Our target is the ASCH domain-containing protein from Micrococcales, and the binder is a nanobody. Residues are numbered sequentially along each chain shown, not by an antibody scheme.

Target sequence: MPVQQQVIEFHPRHRAAVLNGTKTLTVRWNEAITVGAAWLAFDPAGREMLDGVVLKIQRFPLNKLTAAAVRAPENTDMAEYVRQLRENYYPSMPTDALLDVVHFRIQGPQHR

Starting binder, the first incumbent: EVQLVESGGGLVQAGGSLRLSCVASGITIGNNVMAWYRQPPGNERDWVATIRSRGIYYADSVKGRFTVSRDNAKNTLYLQMNSLEPEDTATYYCWDMNSRIWGQGTLVTVSS

Computed backbone of the complex, before any changes:
């Protein structure tokens, strides 16, 4: 059977931070992401996909997402954080949504 | 075996419409990130559109004229092409990003 692998898509502005390892966390809704290997994509055409791995996933109700969970400063306005997440990516996200905090990293040349 | 099989191509007059199908077997296309590409005669393969969890993206040259959809019960991706122009003449390919499998292509010829 041919290998099928999940694809995690990022805005192109995040490519450099994902590549250098400073971005290792992403918050998702309704994307069916699982622990394990993933291809990381940074453009709609999908011409470049990089090897990555999802290390763990923590699930929170929308109203229980904390600044610590997303590695934001303690005084972060989490209602505003969620509003921006909805506005930028998920305009149809319900008030009872379960959010995934996805921990991942790029696999470098040393990973094989 | 994973296969993608395109169909629905043919000869159509400018201004006409055509619907392409891409039937998948060996995988369930569900929420996969999938794309349509086209290769005009004697030219490189050009990106047309991508369907993914956060929406559907179109190349500027087809926006407003082409529509991507999928029917999970039939495991099929569609490309509805309206207001066809001679420059839309190409072999059209379906691509599944999650398995990196290409279809074999279906030829669309638009005559003036």
């Amino acid at each position: 059977m041919p290998v099928q692998q999940q694809v995690i898509e990022f805005h192109p502005r995040h490519r450099a931070a994902v590549l250098n390892g400073t971005k290792t966390l992403t918050v998702r809704w309704n994307e069916a992401i699982t622990v394990g290997a993933a291809w990381l994509a940074f453009d709609p055409a999908g011409r470049e996909m990089l090897d990555g791995v999802v290390l763990k996933i923590q699930r929170f109700p929308l109203n229980k997402l904390t600044a610590a969970a997303v590695r934001a400063p303690e005084n972060t306005d989490m209602a505003e954080y969620v509003r921006q997440l909805r506005e930028n990516y998920y305009p149809s996200m319900p008030t009872d949504a379960l959010l995934d905090v996805v921990h991942f990293r790029i696999q470098g040349p040393q990973h094989r | 075996e994973v296969q993608l099989v395109e169909s629905g191509g043919g000869l159509v007059q400018a201004g006409g419409s055509l619907r392409l199908s891409c039937v998948a077997s060996g995988i369930t296309i569900g929420n996969n990130v999938m794309a349509w590409y086209r290769q005009p005669p004697g030219n490189e393969r050009d990106w047309v559109a991508t369907i993914r969890s956060r929406g559907i993206y179109y190349a500027d040259s087809v926006k407003g004229r082409f529509t991507v959809s999928r029917d999970n019960a039939k495991n099929t991706l569609y490309l509805q092409m309206n207001s066809l122009e001679p420059e839309d003449t190409a072999t059209y390919y379906c691509w599944d990003m999650n398995s990196r499998i290409w279809g074999q292509g279906t030829l669309v010829t638009v005559s003036s």

The structures here are computed models, and the binding outcomes are derived from scores on those models; nothing has been measured.

## Variant T50D

We begin in CDR2 of the binder, where Thr50 becomes aspartate. In the incumbent, the Thr50 side chain hydrogen-bonds to the backbone of the target's Pro44. Relative to the incumbent, T50D makes the binder a far poorer predicted binder of the target. Asp50 has only slight contact with the target's Pro44 and Ala45, and the binder's Trp47 and Tyr57 lose their packing on Pro44. Ser53 gains hydrogen bonds to the target's Glu9, evidently not enough to compensate. A likely reason is that a negative charge sits poorly beside such nonpolar neighbors. The incumbent stays.

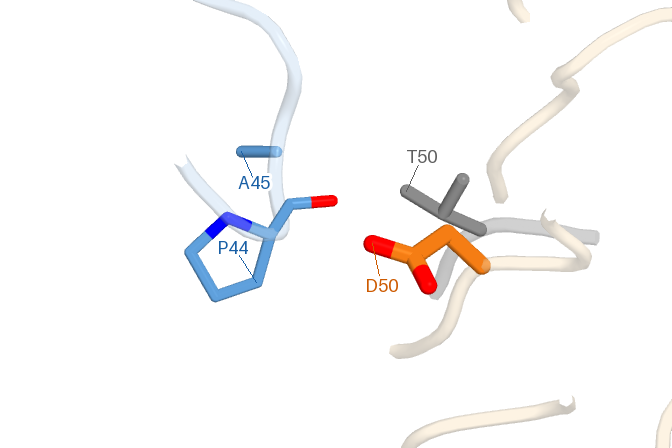
Close-up of T50D, with the old side chain in gray, the new one in orange and the target's Pro44 and Ala45 in blue. In every panel, a dashed line is a polar contact in that particular model; the text follows the consensus of the predictions, so the two can differ.

## Variant N98F

Now CDR3. The binder's Asn98 hydrogen-bonds to the backbone of the target's Gln5 through both its own backbone and its side chain, and it packs against the target's Val7. This substitution swaps it for phenylalanine. In comparison to the incumbent, the binder carrying N98F shows a large predicted loss of affinity for the target. The model cannot place Phe98 with confidence. Phenylalanine's side chain cannot hydrogen-bond, so losing that link to Gln5 probably contributes. We keep the incumbent.

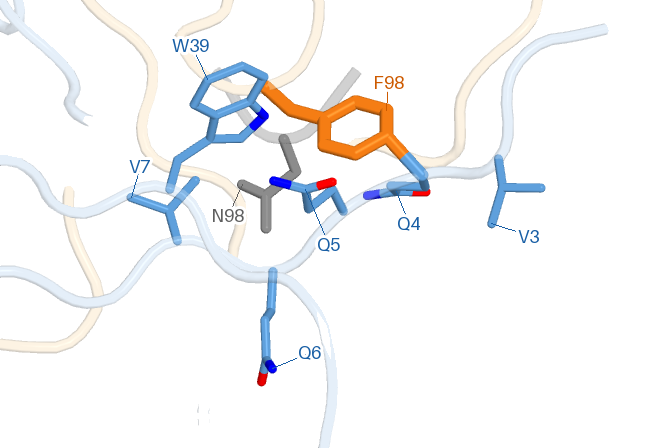
Close-up of N98F, with the target's Val3, Gln4, Gln5, Gln6, Val7 and Trp39.

## Variant N98R

Same position, different chemistry: Asn98, with its paired links to the target's Gln5 and its contact with Val7, becomes arginine. What N98R does to binding, by prediction, is weaken it severely. Arg98 has no reliable modelled position. Arginine can hydrogen-bond, so polarity alone does not seem to be enough here; its greater length and charge may fit badly where the compact asparagine sat. The incumbent is unchanged.

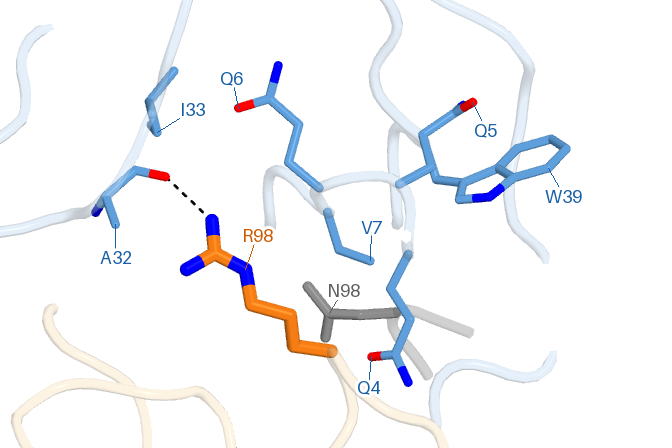
Close-up of N98R, with the target's Gln4, Gln5, Gln6, Val7, Ala32, Ile33 and Trp39.

## Variant N32G

In CDR1, the binder's Asn32 hydrogen-bonds to the target's Gln4. Glycine replaces it, which removes the side chain altogether. With N32G in place, the target is engaged far worse than by the incumbent, according to the prediction. Gly32 itself is modelled without confidence. The simplest inference is that the hydrogen bond to Gln4 goes with the side chain that made it. This variant is set aside too.

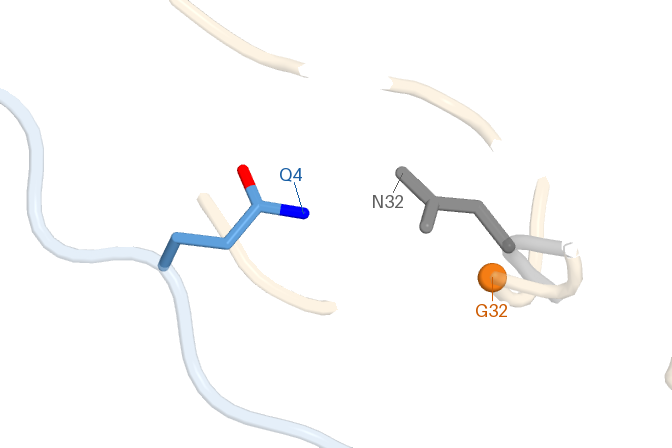
Close-up of N32G, with the target's Gln4.

## Variant M97S/N98W

Two neighboring CDR3 residues change together. The binder's Met97 packs on the target's Val7, Gly46 and Met49; Asn98 makes its two hydrogen bonds to the Gln5 backbone and touches Val7. Bearing the M97S/N98W substitutions, the binder is predicted to bind the target much less strongly. Neither new residue settles into a trustworthy position. Serine offers less nonpolar surface than methionine, and tryptophan is far bulkier than asparagine, but this variant cannot divide the blame between them. The incumbent remains.

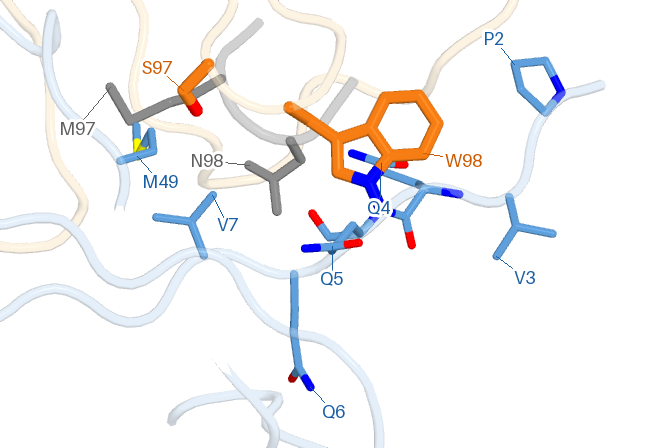
Close-up of M97S/N98W, with the target's Pro2, Val3, Gln4, Gln5, Gln6, Val7 and Met49.

## Variant S99G

The next CDR3 residue, Ser99, makes only slight contact with the target's Val3, Gln4 and Trp39. Here it becomes glycine. For S99G, the predicted effect is neutral for binding. Gly99 makes similarly faint contacts, now reaching Pro2 as well, while the binder's Asp96 gains a hydrogen bond to Gln4. Since the serine side chain contributed little contact, there was probably little to lose. With no clear gain, the incumbent is retained.

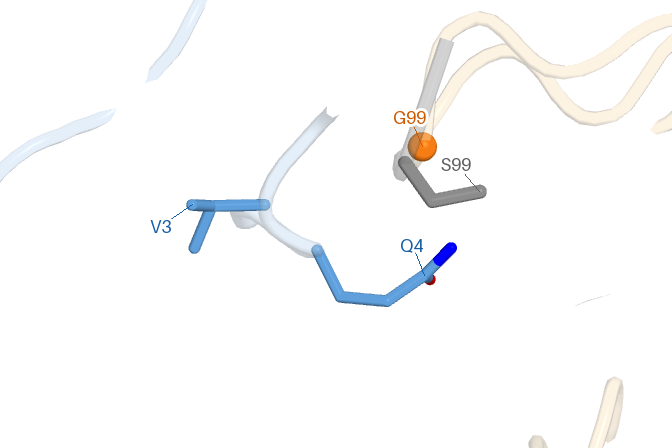
Close-up of S99G, with the target's Val3 and Gln4.

## Variant R100L

At the end of CDR3, the binder's Arg100 packs against the target's Trp39 and Met49. Leucine takes its place. Relative to the incumbent, R100L makes the binder a far poorer predicted binder of the target. Leucine is nonpolar and might look at home beside Trp39 and Met49, yet its position is not confidently modelled. The contacts do not explain the size of this loss, so we leave the cause open and keep the incumbent.

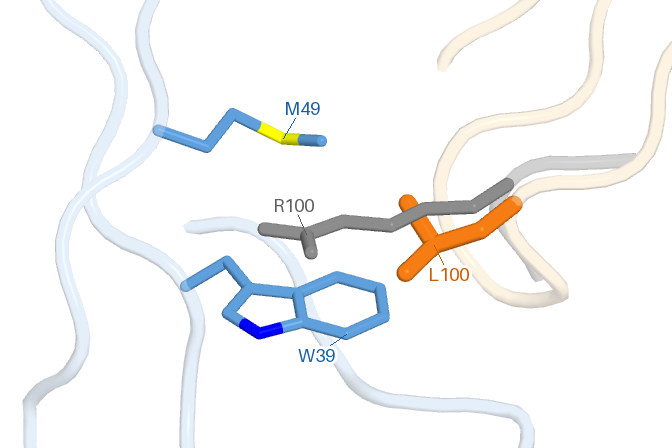
Close-up of R100L, with the variant laid onto the earlier design's pose beside the target's Trp39 and Met49.

## Variant N98W

This variant tests tryptophan at position 98 on its own, with Met97 intact. Asn98 again starts with its two hydrogen bonds to the target's Gln5 backbone and its packing on Val7. In comparison to the incumbent, the binder carrying N98W shows a large predicted loss of affinity for the target. Trp98 finds no dependable position. So N98W is harmful in the model even without M97S, though we still cannot say what M97S does alone. Loss of the compact, polar asparagine is the likely common thread at this position. The incumbent stands.

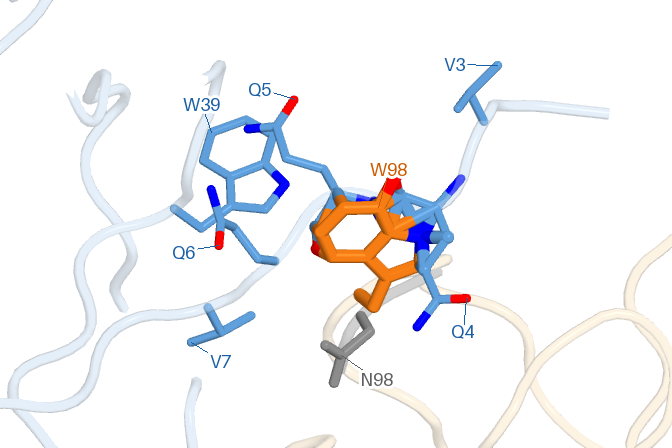
Close-up of N98W, with the target's Val3, Gln4, Gln5, Gln6, Val7 and Trp39.

## Variant R52W

Back in CDR2, the binder's Arg52 packs on the target's Glu9 and forms a salt bridge with it. Tryptophan gives up that charge pairing. What R52W does to binding, by prediction, is strengthen it. Trp52 packs on Glu9, Ala41 and Pro44. Nearby, the backbones of Ser53 and Arg54 now hydrogen-bond to Glu9, and Ser53 packs on Glu31, while Val33 loses its contact with Glu9. Broad aromatic surface probably suits the nonpolar Ala41 and Pro44, enough to outweigh the lost salt bridge. R52W is carried forward in the new incumbent.

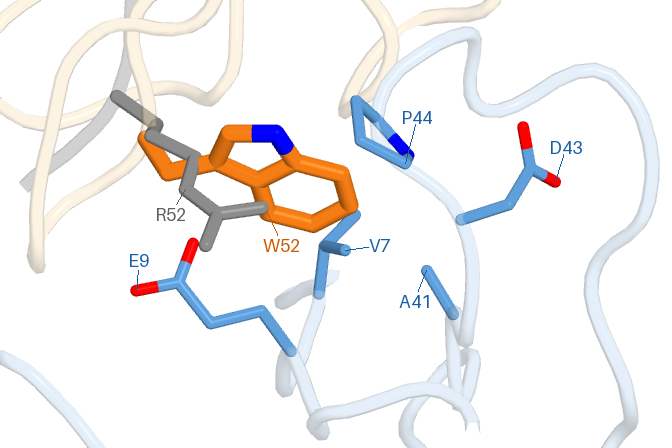
Close-up of R52W, with the target's Val7, Glu9, Ala41, Asp43 and Pro44.

## Variant R54K/S99P

The binder's Arg54 is heavily engaged. Its backbone hydrogen-bonds to the target's Glu9; its side chain bonds to the Val27 backbone and to Tyr90, forms a salt bridge with Glu31, and packs around Glu9, Arg28, Tyr89 and Tyr90. Ser99 packs on Gln4. Lysine and proline replace them. With R54K/S99P in place, the target is engaged far worse than by the incumbent, in the model's estimate. Neither replacement is placed reliably. Lysine preserves the charge but not arginine's shape, and proline is rigid; either could matter, and the pair cannot be untangled. The incumbent holds.

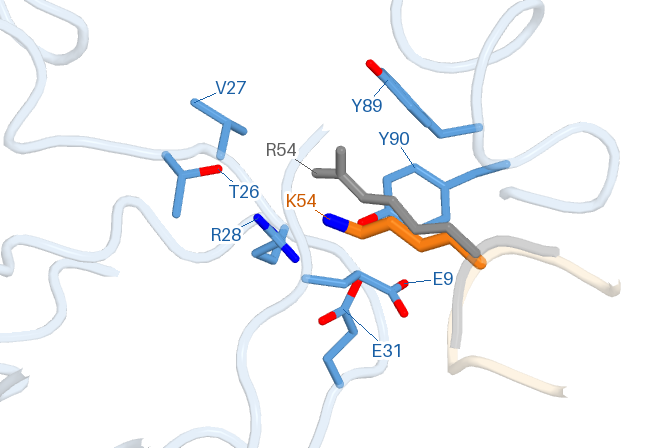
Close-up of R54K from the R54K/S99P variant, laid onto the earlier design's pose, with the target's Glu9, Thr26, Val27, Arg28, Glu31, Tyr89 and Tyr90.

## Variant V33S

In CDR1, the binder's Val33 packs on the target's Val7. Serine is smaller and polar. Bearing the V33S substitution, the binder is predicted to bind the target more strongly. Ser33 still packs on Val7 and adds a hydrogen bond to Glu9, a plausible source of the gain, since valine's side chain cannot make one. Thr50 also gains packing on Pro44. In exchange, Arg54 loses its packing on Glu9 and Met97 its contact with Val7. V33S joins R52W in the new incumbent.

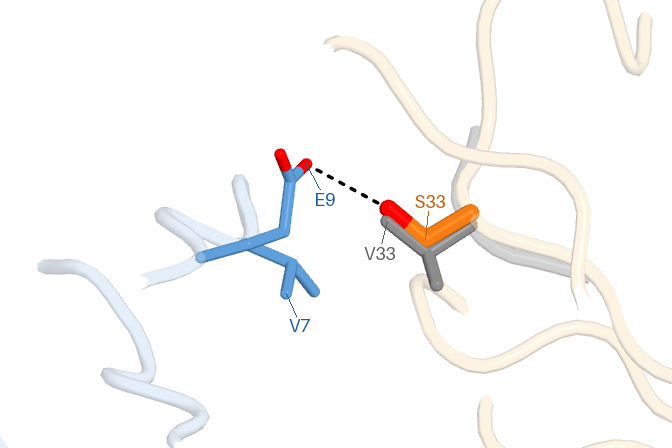
Close-up of V33S, with the target's Val7 and Glu9.

## Variant N32L

We return to the binder's Asn32 and its hydrogen bond to the target's Gln4, this time substituting leucine. For N32L, the predicted effect is unfavorable for binding. Leu32 only grazes Gln4. Leucine has bulk, unlike the glycine tried earlier, but neither side chain can hydrogen-bond, so the lost polar link is a reasonable explanation for both. The incumbent is kept.

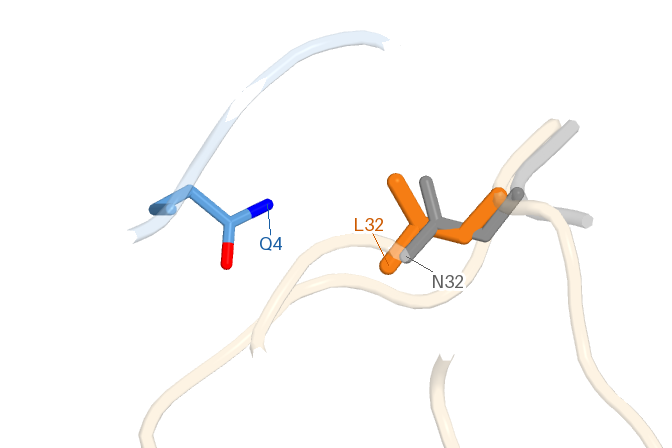
Close-up of N32L, with the target's Gln4.

## Variant D96E

Asp96, in the binder's CDR3, has slight contact with the target's Gln4. Glutamate keeps the negative charge and lengthens the side chain. Relative to the incumbent, D96E makes the binder a poorer predicted binder of the target. Glu96 keeps no steady contact with the target, and the neighboring Asn32 loses its hydrogen bond to Gln4. The charge is the same, so the extra length may be what disturbs this spot. The incumbent is not replaced.

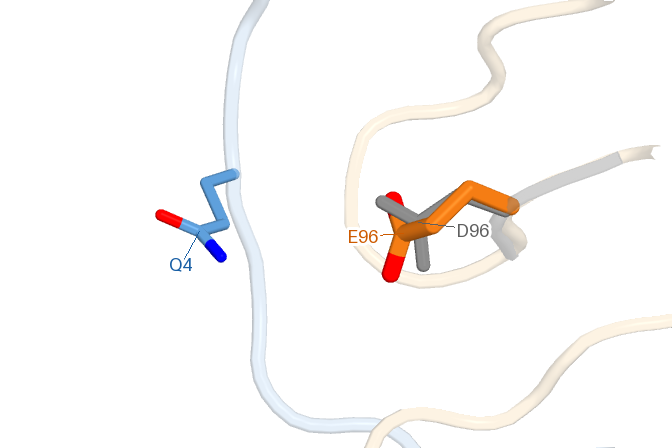
Close-up of D96E, with the target's Gln4.

## Variant R100K

The binder's Arg100 packs on the target's Trp39 and Met49, and lysine now takes its place. In comparison to the incumbent, the binder carrying R100K shows no real change in predicted affinity for the target. Lys100 packs on the same two residues. Lysine is also long and positively charged, so the similar result is unsurprising. The incumbent stays as it is.

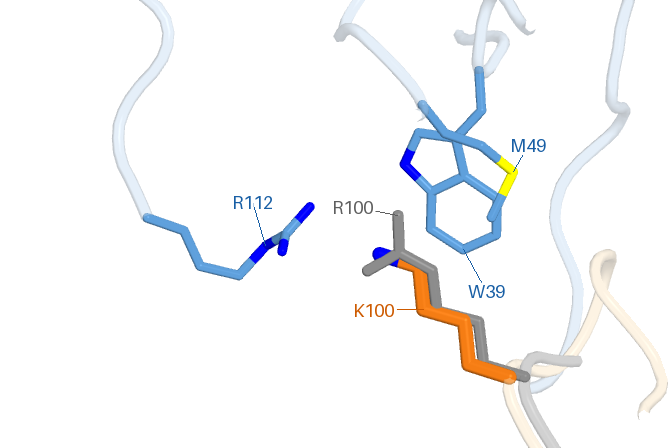
Close-up of R100K, with the target's Trp39, Met49 and Arg112.

## Variant S53N/R100I

Two separate sites change at once. In CDR2, the binder's Ser53 packs on the target's Glu31; in CDR3, Arg100 packs on Trp39 and Met49. What S53N/R100I does to binding, by prediction, is strengthen it. Asn53 hydrogen-bonds to Glu9 through both backbone and side chain, and packs on Glu9 and Glu31. Ile100 keeps the contacts with Trp39 and Met49. Elsewhere, Ile27 reaches Val3, Trp47 hydrogen-bonds to the Pro44 backbone and Trp52 packs on Phe42, while Val2, Tyr37 and Met97 each lose a contact. Asparagine's polar link to Glu9 may help, but the substitutions came together and neither earns sole credit. Both enter the new incumbent.

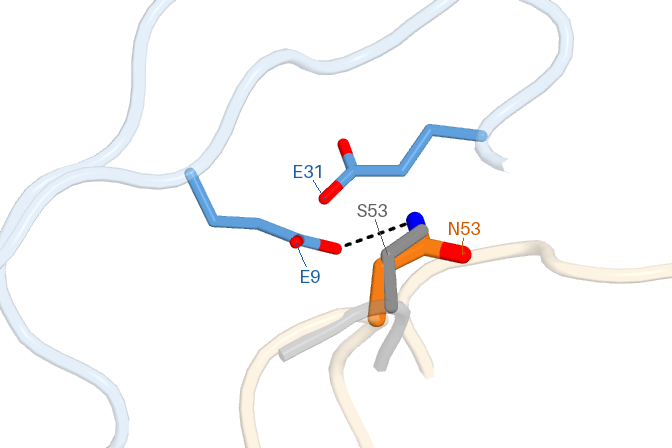
Close-up of S53N from the S53N/R100I variant, with the target's Glu9 and Glu31.

## Variant N53L

Now the binder's Asn53 is changed alone. It hydrogen-bonds to the target's Glu9 through backbone and side chain, and packs on Glu9 and Glu31. Leucine replaces it. With N53L in place, the target is engaged worse than by the incumbent, the model predicts. Leu53 keeps the backbone bond to Glu9 and the packing on Glu31, but its nonpolar side chain cannot replace the other bond, a likely cost. Ile27 also loses Val3, and Met97 loses Val7 and Ala41. The incumbent survives.

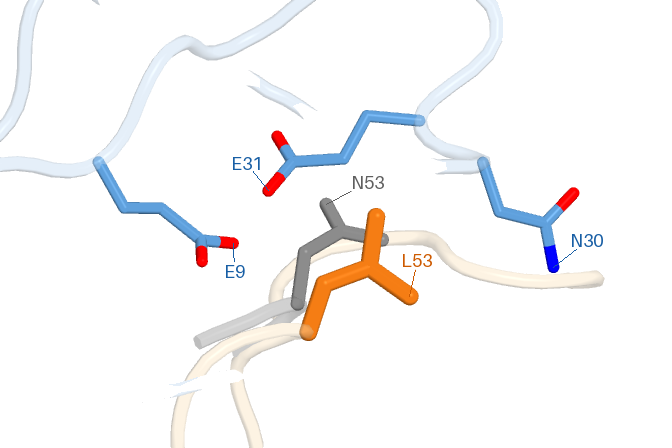
Close-up of N53L, with the target's Glu9, Asn30 and Glu31.

## Variant I27M/N32R

Two CDR1 residues change. The binder's Ile27 packs on the target's Val3 and Gln4, and Asn32 hydrogen-bonds to Gln4. They become methionine and arginine. Bearing the I27M/N32R substitutions, the binder is predicted to bind the target much less strongly. Neither new side chain has a position the model is sure of. Disrupting asparagine's link to Gln4 may well contribute, but the effect of I27M cannot be separated out. The incumbent remains.

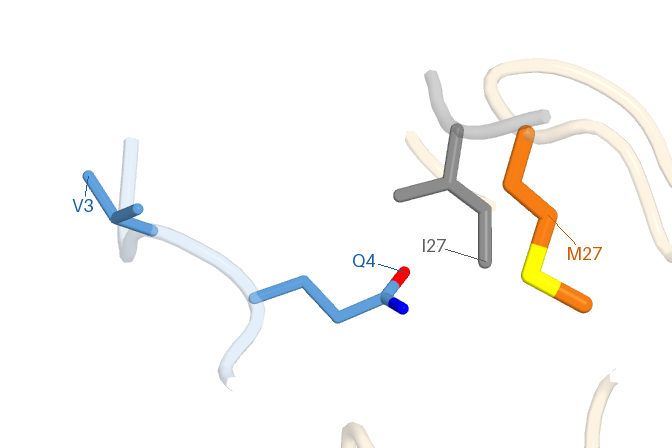
Close-up of I27M from the I27M/N32R variant, with the target's Val3 and Gln4.

## Variant N53Y

Asn53, with its two hydrogen bonds to the target's Glu9 and its packing on Glu9 and Glu31, now becomes tyrosine. For N53Y, the predicted effect is unfavorable for binding. Tyr53 is hardly idle: it keeps the backbone bond to Glu9, its side chain bonds to the Asn30 backbone, and it packs on Asn30, Glu31 and Tyr90. But the side-chain bond to Glu9 is gone, as it was with leucine, and Met97 again loses Val7 and Ala41. The new contacts apparently do not repay those losses. The incumbent is kept.

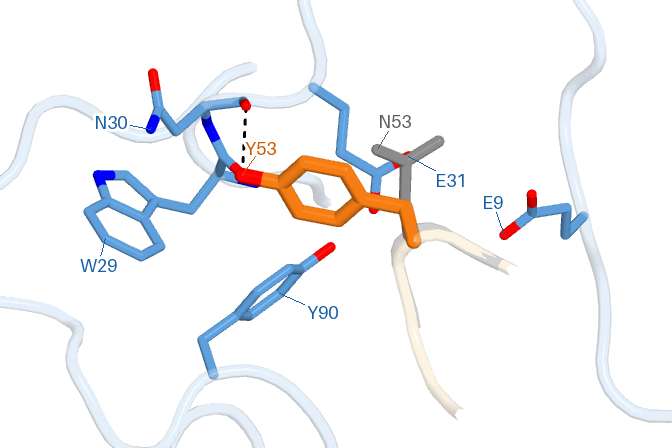
Close-up of N53Y, with the target's Glu9, Trp29, Asn30, Glu31 and Tyr90.

## Variant R54I

Finally, the binder's Arg54 becomes isoleucine. In the incumbent, its side chain hydrogen-bonds to the target's Val27 backbone and to Tyr90, and packs on Arg28, Tyr89 and Tyr90, though it sits near the like charge of Arg28. Relative to the incumbent, R54I makes the binder a roughly equivalent predicted binder of the target. Ile54 packs on Glu9 and Phe10 instead, and Ser33 gains packing on Glu9, while Met97 loses Val7 and Ala41. Nonpolar contact and relief from the charge clash may offset the lost hydrogen bonds. The incumbent stays.

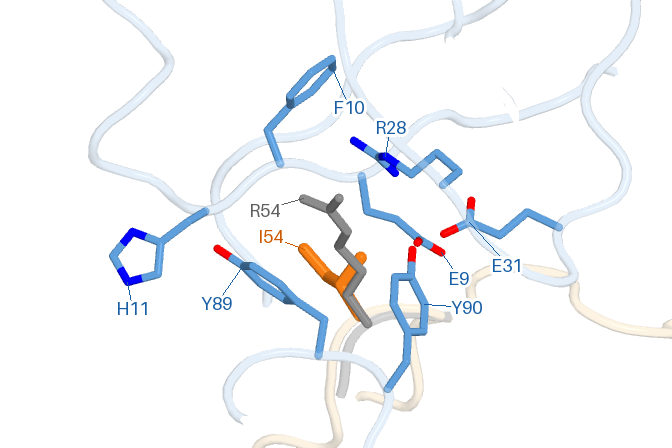
Close-up of R54I, with the target's Glu9, Phe10, His11, Arg28, Glu31, Tyr89 and Tyr90.

## The overall best

The overall best is the incumbent carrying R52W, V33S, S53N and R100I, with a large predicted gain over the starting binder.

Final binder: EVQLVESGGGLVQAGGSLRLSCVASGITIGNNSMAWYRQPPGNERDWVATIWNRGIYYADSVKGRFTVSRDNAKNTLYLQMNSLEPEDTATYYCWDMNSIIWGQGTLVTVSS

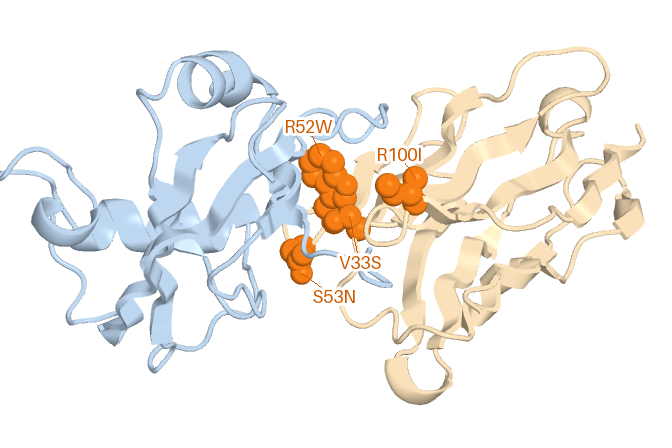
The whole final complex, with the target in pale blue, the binder in pale orange and the side chains that differ from the start as orange spheres.

## What this target wants from a binder

The predictions favor a compact, polar residue at binder position 98: asparagine links to the target's Gln5 backbone, and phenylalanine, arginine and tryptophan all fare far worse. They also favor asparagine at 32, facing Gln4; glycine and leucine both lose ground, and arginine does so alongside I27M.

Around the target's Glu9, small polar side chains do well. Serine at 33 is favored over valine, and asparagine at 53 over leucine or tyrosine, although its advantage over serine was seen only together with R100I. Next door, tryptophan at 52 is favored over arginine, covering Ala41 and Pro44. Threonine at 50 complements that patch, where aspartate is best avoided.

At 96, aspartate is preferred to the longer glutamate. Position 100 should pack on Trp39 and Met49: arginine and lysine look equivalent, and isoleucine is acceptable alongside S53N, but leucine did badly in the starting binder, for reasons the contacts do not reveal. Position 54 accepts arginine or isoleucine, and 99 accepts serine or glycine. The R54K/S99P pair is one to avoid, with its culprit unresolved.